The target is a helix-turn-helix transcriptional regulator from Streptococcus hyointestinalis.

Target sequence: MGNFLESLSEWIKQTVKAAIKELLDLERAKDGNGLMNIKETCEFLGISTSCFEEHYRYKAGFPKELPAKRWSRYAIIEWLKRQY

Starting minibinder sequence: GEEEAMRELRELTANEPPESTEKSMRRFVILLITLAKIIRKGLDKAELEELGRKFSDFHADLRAEGASKRHLRLIEVLIQVVAMLIGEVERAEQ

Computed backbone of the complex, before any changes:
Amino acid sequence: MGNFLESLSEWIKQTVKAAIKELLDLERAKDGNGLMNIKETCEFLGISTSCFEEHYRYKAGFPKELPAKRWSRYAIIEWLKRQY
Amino acid sequence: GEEEAMRELRELTANEPPESTEKSMRRFVILLITLAKIIRKGLDKAELEELGRKFSDFHADLRAEGASKRHLRLIEVLIQVVAMLIGEVERAEQ
Repeated sequence: MGNFLESLSEWIKQTVKAAIKELLDLERAKDGNGLMNIKETCEFLGISTSCFEEHYRYKAGFPKELPAKRWSRYAIIEWLKRQY
Repeated sequence: GEEEAMRELRELTANEPPESTEKSMRRFVILLITLAKIIRKGLDKAELEELGRKFSDFHADLRAEGASKRHLRLIEVLIQVVAMLIGEVERAEQ
């Protein structure tokens, strides 16, 4: 079991690292400012608005809200990189 | 078993992106990060059961969207891995 969990954790690390690189490359290739309103942000994260308000929006290190209640896609992807 | 699961996970991700769309890639990353956190904090049965449901929902969505057999199999192996971890927690409780 210990060797399995260690192997699994390493596979996750490498797989997430590669996927995040792809997501950032895709974001850099887009036209536009990459800003999302609250509904779009929750959809992006795959969570409810109440979950976002309770566990994400005001947590230390989560990307800060920008004027007109906006969040940067790029910033959120960079934040995901730090969650592993 | 455990060795077979690891072999499949490595093979299924060796030369191809784990998901075909940006949205599916994001969901996949979030689910894997959740799994990593559960492993790091100590295996909790309730958290593993919730994660298993989320992987199953993801698999159903991918199937409905016409994802490739390879992409579907990757999620199936991860569902099996979560089930194996739940079994480990249950054995430790006895």

All structures and changes in binding described here are computational predictions, not laboratory measurements.

## Mutant 1

The combination E2N, E22A, K23Y and L74F is strongly disfavored by the calculation, and the starting design remains the parent sequence. Alanine at binder position 22 still touches target L26 but cannot form the glutamate's salt bridge to target K30. Binder N2 loses target M1, F74 keeps target W11, and Y23 finds no steady partner. The missing salt bridge may contribute, as may the extra bulk at position 74.

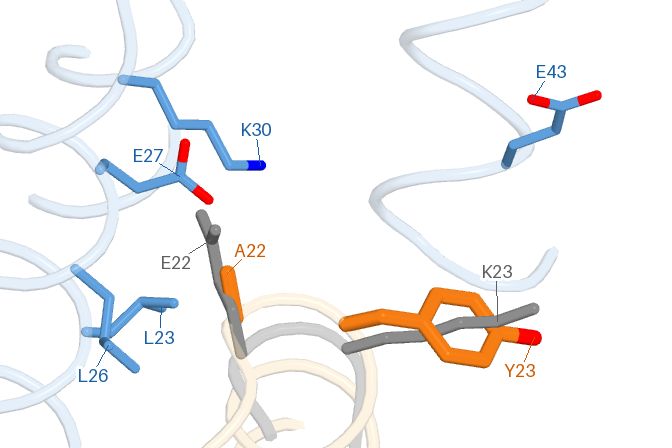
E22A and K23Y near target L26, E27 and K30, with old side chains in gray, new ones in orange and target residues in blue. Here and below, any dashes link polar atoms that lie close in one sampled model; the description keeps to bonds found in a majority of the models.

## Mutant 2

M25V, I30M and V81F together are neither favored nor disfavored, and are not retained. Binder V25 still meets target A19 and L23, and F81 still meets target F4 and L8. The longer M30 adds target Y56 to L45 and L80. These sites appear to accept some exchange among nonpolar side chains.

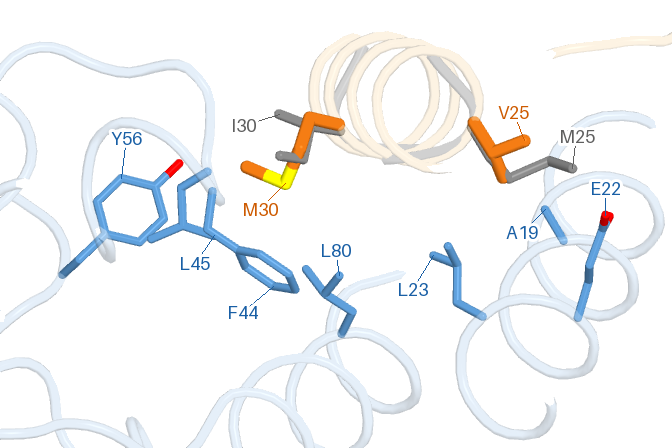
I30M and M25V with target A19, L23, L45, Y56 and L80.

## Mutant 3

With E22M, R26Y and V29L, the binder is disfavored and the parent sequence stands. Methionine gives up the salt bridge to target K30, while tyrosine trades the arginine's hydrogen bond to the backbone of target F44 for one to target E27. Binder L29 gains target V16, but binder I30, L32 and I33 each lose some packing, suggesting that helix 2 sits less snugly.

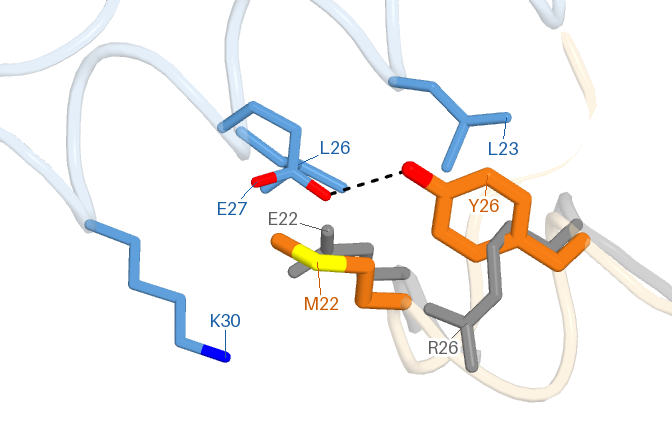
E22M and R26Y near target L23, L26, E27 and K30, with the old binder superimposed on the new pose.

## Mutant 4

L9K, I33V, L78I and E88M are heavily disfavored as a group and are discarded. No reliable arrangement of the complex emerges, so only the old contacts offer clues. In the parent sequence, L9 and L78 lie against target W11, I33 against target V16, L80 and Q83, and E88 against target M1. A charge beside the tryptophan or a shorter side chain at position 33 could disrupt this packing.

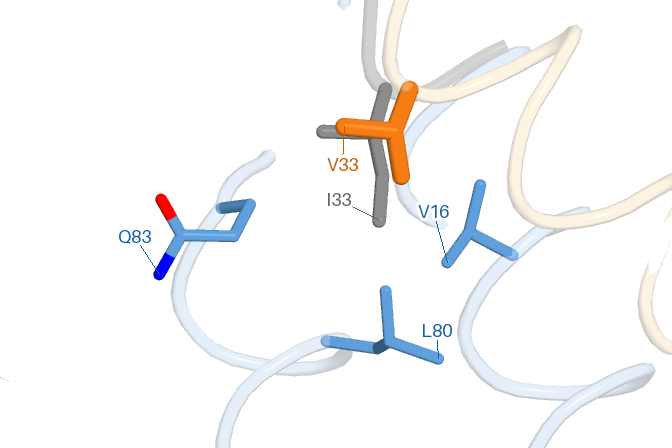
I33V with target V16, L80 and Q83.

## Mutant 5

R10Q, L74V and R91K are favored by the calculation, and all three enter the parent sequence. Binder V74 retains the leucine's contact with target W11, Q10 only grazes that ring, and position 91 has no steady partner before or after. Binder helix 4 actually loses some packing against target F4 and L8, so the contacts do not explain the gain.

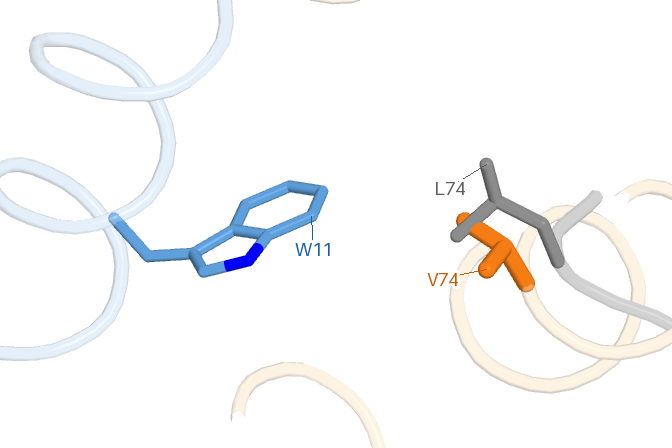
L74V beside target W11.

## Mutant 6

Introducing R26Y, L32M and A36V gives a disfavored mutant, which is set aside. Binder M32 keeps the leucine's partners, and V36 adds target S9 to I12. Binder Y26 rests against target L23 and I77 but abandons target F44 and its backbone hydrogen bond. Mutant 3 loses the same bond, which makes removal of the arginine a plausible cause.

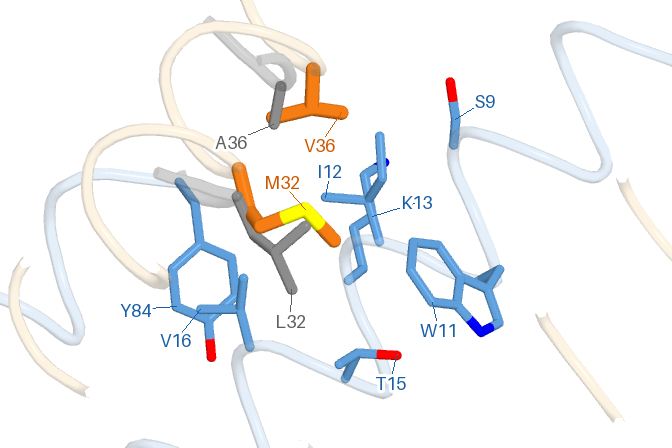
L32M and A36V with target S9, W11, I12, T15 and V16.

## Mutant 7

E2A, P18V, S20A and V74L leave the calculation essentially indifferent, and the parent sequence is kept. Binder A2 holds target F4 but loses M1. In the binder's loop, V18 merely brushes target T15 and A19, and A20 makes no lasting contact. Restored L74 meets target W11 as valine does, so valine does not seem essential there.

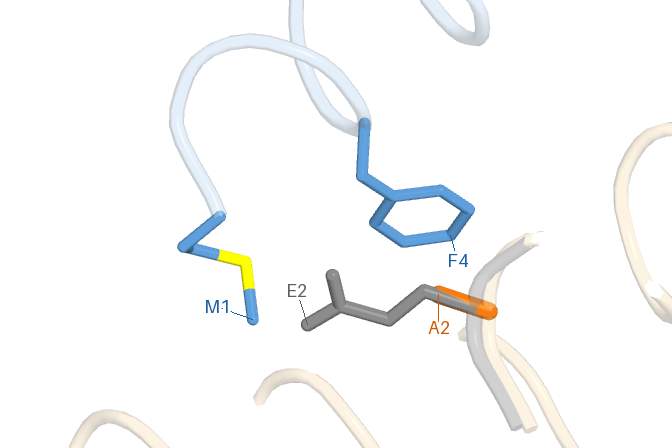
E2A beside target M1 and F4.

## Mutant 8

The mutant carrying Q10R, L35F, A36G and L78N comes out about level with the parent sequence and does not replace it. Binder F35 reaches target L8 as well as I12, whereas G36, lacking a side chain, nearly loses I12. Binder N78 still contacts target W11, and R10 stays peripheral. Packing gained at position 35 may offset that lost at 36.

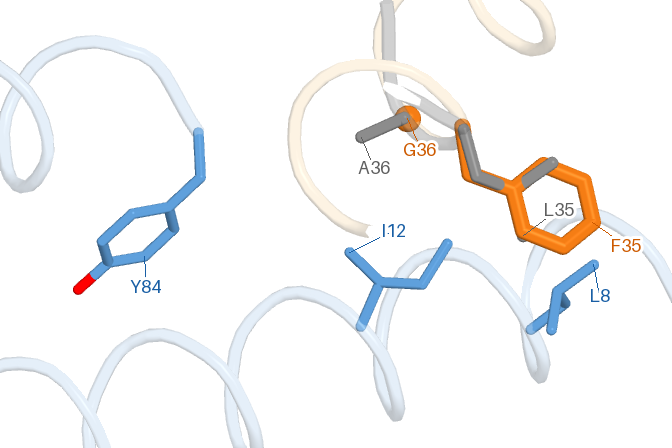
L35F and A36G with target L8, I12 and Y84.

## Mutant 9

Taken together, L9F, L32I and A36Y are disfavored by the calculation and are not adopted. Both new rings gain partners: F9 adds target L8, and Y36 adds target S9, K13 and Y84. However, binder I32, which branches closer to the backbone than leucine, no longer touches target W11, and neither does binder M6. Poorer packing around the tryptophan may outweigh the additions.

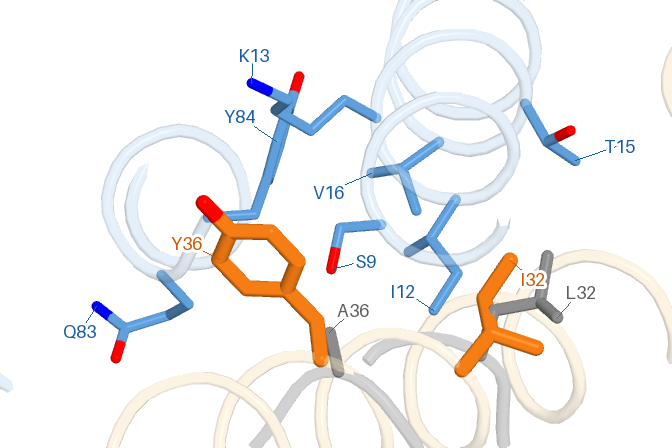
L32I and A36Y with target S9, I12, K13, T15, V16 and Y84.

## Mutant 10

The set E2Q, L9K and R26A is disfavored, leaving the parent sequence unchanged. Binder Q2 and K9 make no steady contact, and binder M6 loses target F4, S7 and L8, so much of helix 1 disengages. Alanine at position 26 still touches target F44, but its methyl group cannot donate a hydrogen bond. Either loss could weaken predicted binding.

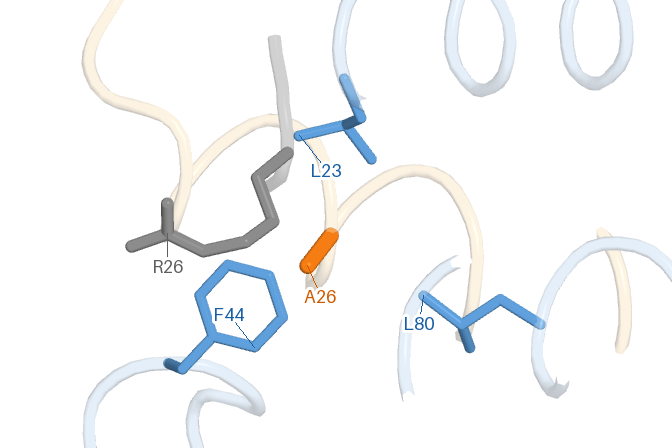
R26A with target L23, F44 and L80.

## Mutant 11

T34E, A36Y, L85F and G87K yield a mutant that the calculation favors, and it becomes the parent sequence. Where alanine touches only target I12, Y36 also spans S9, K13 and Y84. Where leucine touches only target L5, F85 also covers M1, F4 and L8. Binder E34 and K87 have no steady partners, so the broad aromatic surfaces are the likelier source of the gain. A36Y also occurs in the disfavored mutant 9, so it does not guarantee improvement.

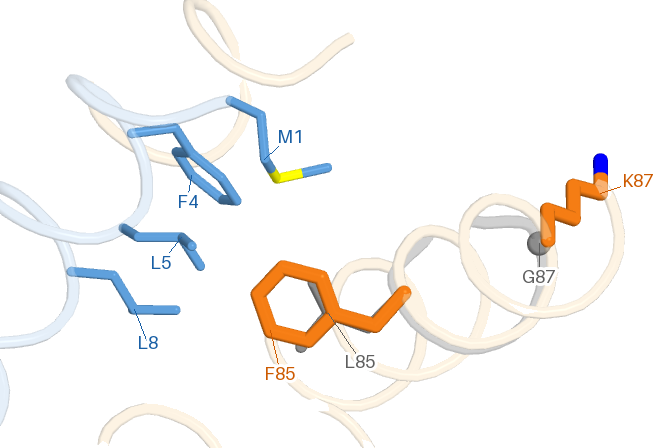
L85F and G87K with target M1, F4, L5 and L8.

## Mutant 12

M6H, Q10L, F28H and I30E are sharply disfavored, and none is kept. Binder H6 loses target L8 and W11, H28 all but leaves target T15, and E30 no longer meets target L45, while L10 only skims W11. Binder R26 also loses its hydrogen bond to target F44. Polar or charged groups seem poor substitutes at these largely nonpolar contacts, probably because shedding their water brings little in return.

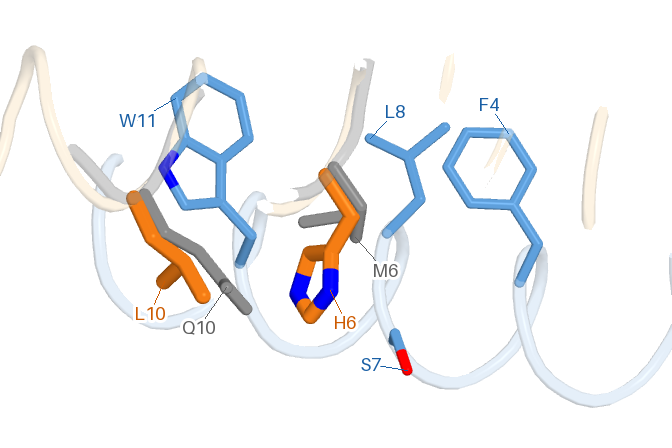
M6H and Q10L with target F4, S7, L8 and W11.

## Mutant 13

E2K, E19M and A83G are jointly favored by the calculation and pass into the parent sequence. Binder K2 keeps target F4 but loses M1, and neither M19 nor G83 steadily touches the target. Elsewhere, binder R26 gains target L23, while binder P17 loses target A18 and A19. These scattered shifts offer no clear reason for the improvement.

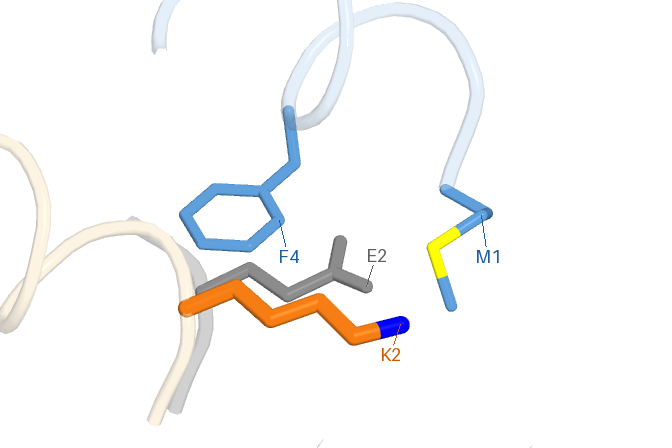
E2K beside target M1 and F4.

## Mutant 14

Combining L9Q, F28V, I30V and E88T produces a strongly disfavored mutant, so the parent sequence stays. The modelled complex is too uncertain to assign new contacts. Before mutation, these binder positions meet target W11, T15, L45 with L80, and M1, respectively. Making one hydrophobic side chain polar and shrinking two others may remove too much nonpolar surface at once.

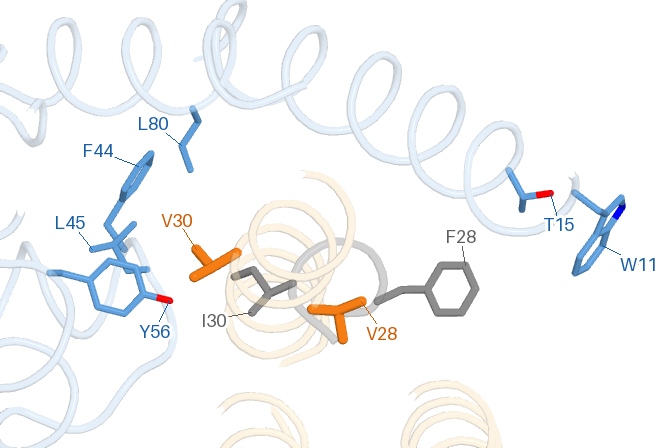
I30V and F28V with target W11, T15, L45 and L80.

## Mutant 15

Q10N, Y36F, F85L and E88M are disfavored by a wide margin and are dropped. Binder F36 keeps the tyrosine's partners despite lacking the hydroxyl, N10 remains marginal, and M88 adds target F4. The clearest loss is at position 85, where leucine holds target F4 but relinquishes M1, L5 and L8. Binder L32 also loses target I12. Removal of the ring at 85 probably matters, although it is not tested alone.

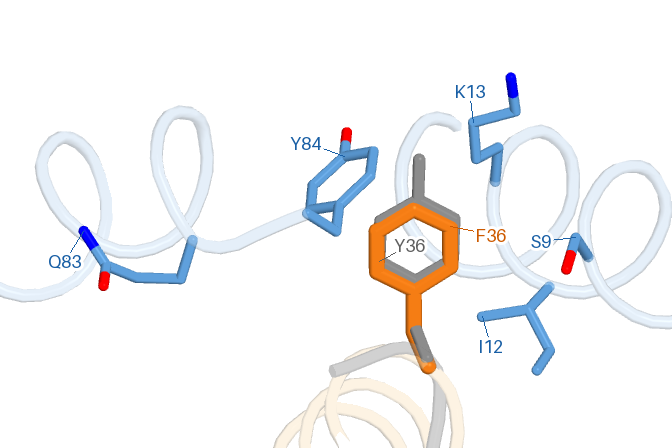
Y36F with target S9, I12, K13, Q83 and Y84.

## Mutant 16

With I30V, Y36L, Q80R and F85L, the design is greatly disfavored, and the parent sequence is retained. Each smaller side chain reaches less of the target: V30 loses target L80, L36 loses target K13, and L85 loses target L5 and L8. Binder R80 has no steady partner. A salt bridge appears between binder K23 and target E43, but binder R40 approaches the similarly charged target K13. Thinner packing is a reasonable explanation.

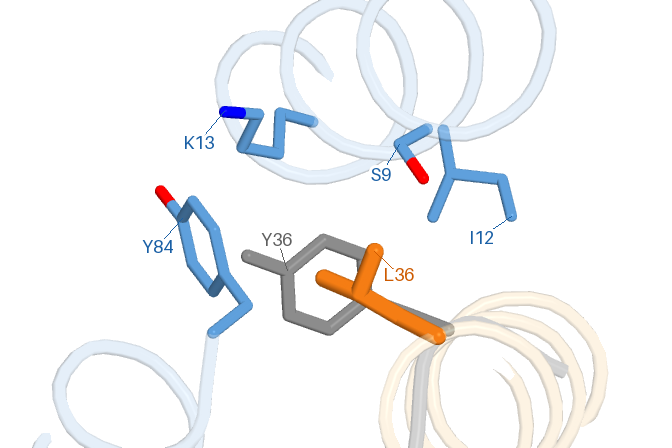
Y36L with target S9, I12, K13 and Y84.

## Mutant 17

Y36A, F85L and K91R, all returns to starting residues, are disfavored by the calculation and are not carried forward. Binder A36 touches only target I12, and L85 only target M1 and F4. Because position 91 makes no steady contact in either form, the result supports a contribution from the aromatic pair, without dividing the credit between them.

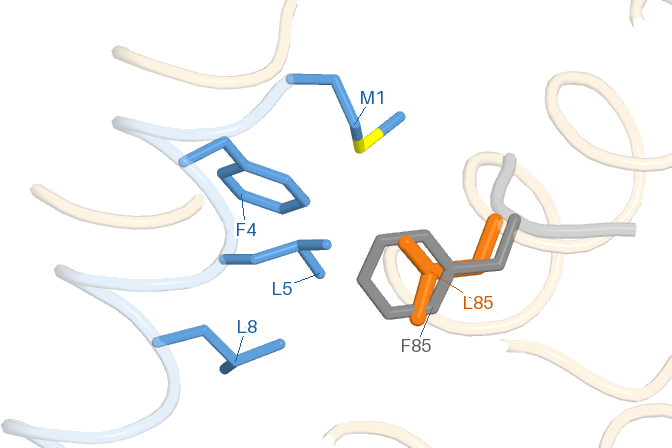
F85L with target M1, F4, L5 and L8.

## What the target prefers

The best design is mutant 13, which the calculation favors strongly over the start. It carries E2K, R10Q, E19M, T34E, A36Y, L74V, A83G, L85F, G87K and R91K, and its interface is predicted with confidence.

Final sequence: GKEEAMRELQELTANEPPMSTEKSMRRFVILLIELYKIIRKGLDKAELEELGRKFSDFHADLRAEGASKRHLRVIEVLIQVVGMFIKEVEKAEQ

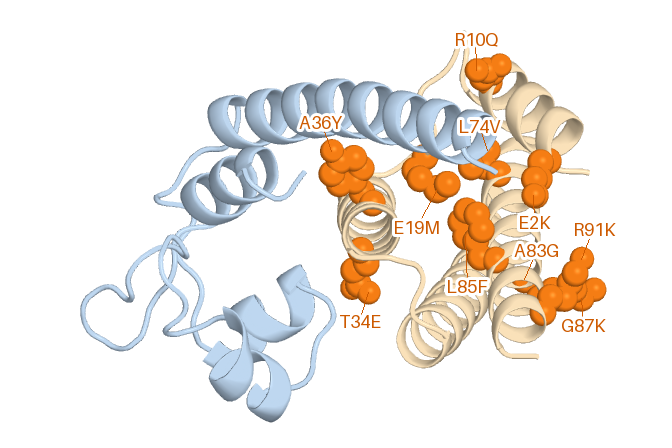
The final complex, with the target in pale blue, the binder in pale orange and side chains that differ from the start as orange spheres.

The predictions favor a broad nonpolar face on the binder. Its M6, L9, L32 and L78 gather around target W11, while F28, V29, I30 and I33 extend the surface across target T15, V16, I20, L45 and L80. Aromatic side chains are preferred as a pair at binder positions 36 and 85: tyrosine against target S9, I12, K13 and Y84, and phenylalanine against target M1, F4, L5 and L8.

The favored designs also preserve polar links, from binder T13 to target W11, from binder E22 to target K30, and from binder R26 to the backbone of target F44. Since mutations are always tested in groups, the warnings are inferences. The predictions argue against replacing binder E22 or R26, placing polar or charged residues at positions 6, 9, 28 and 30, and shrinking the side chains at 36 and 85 together.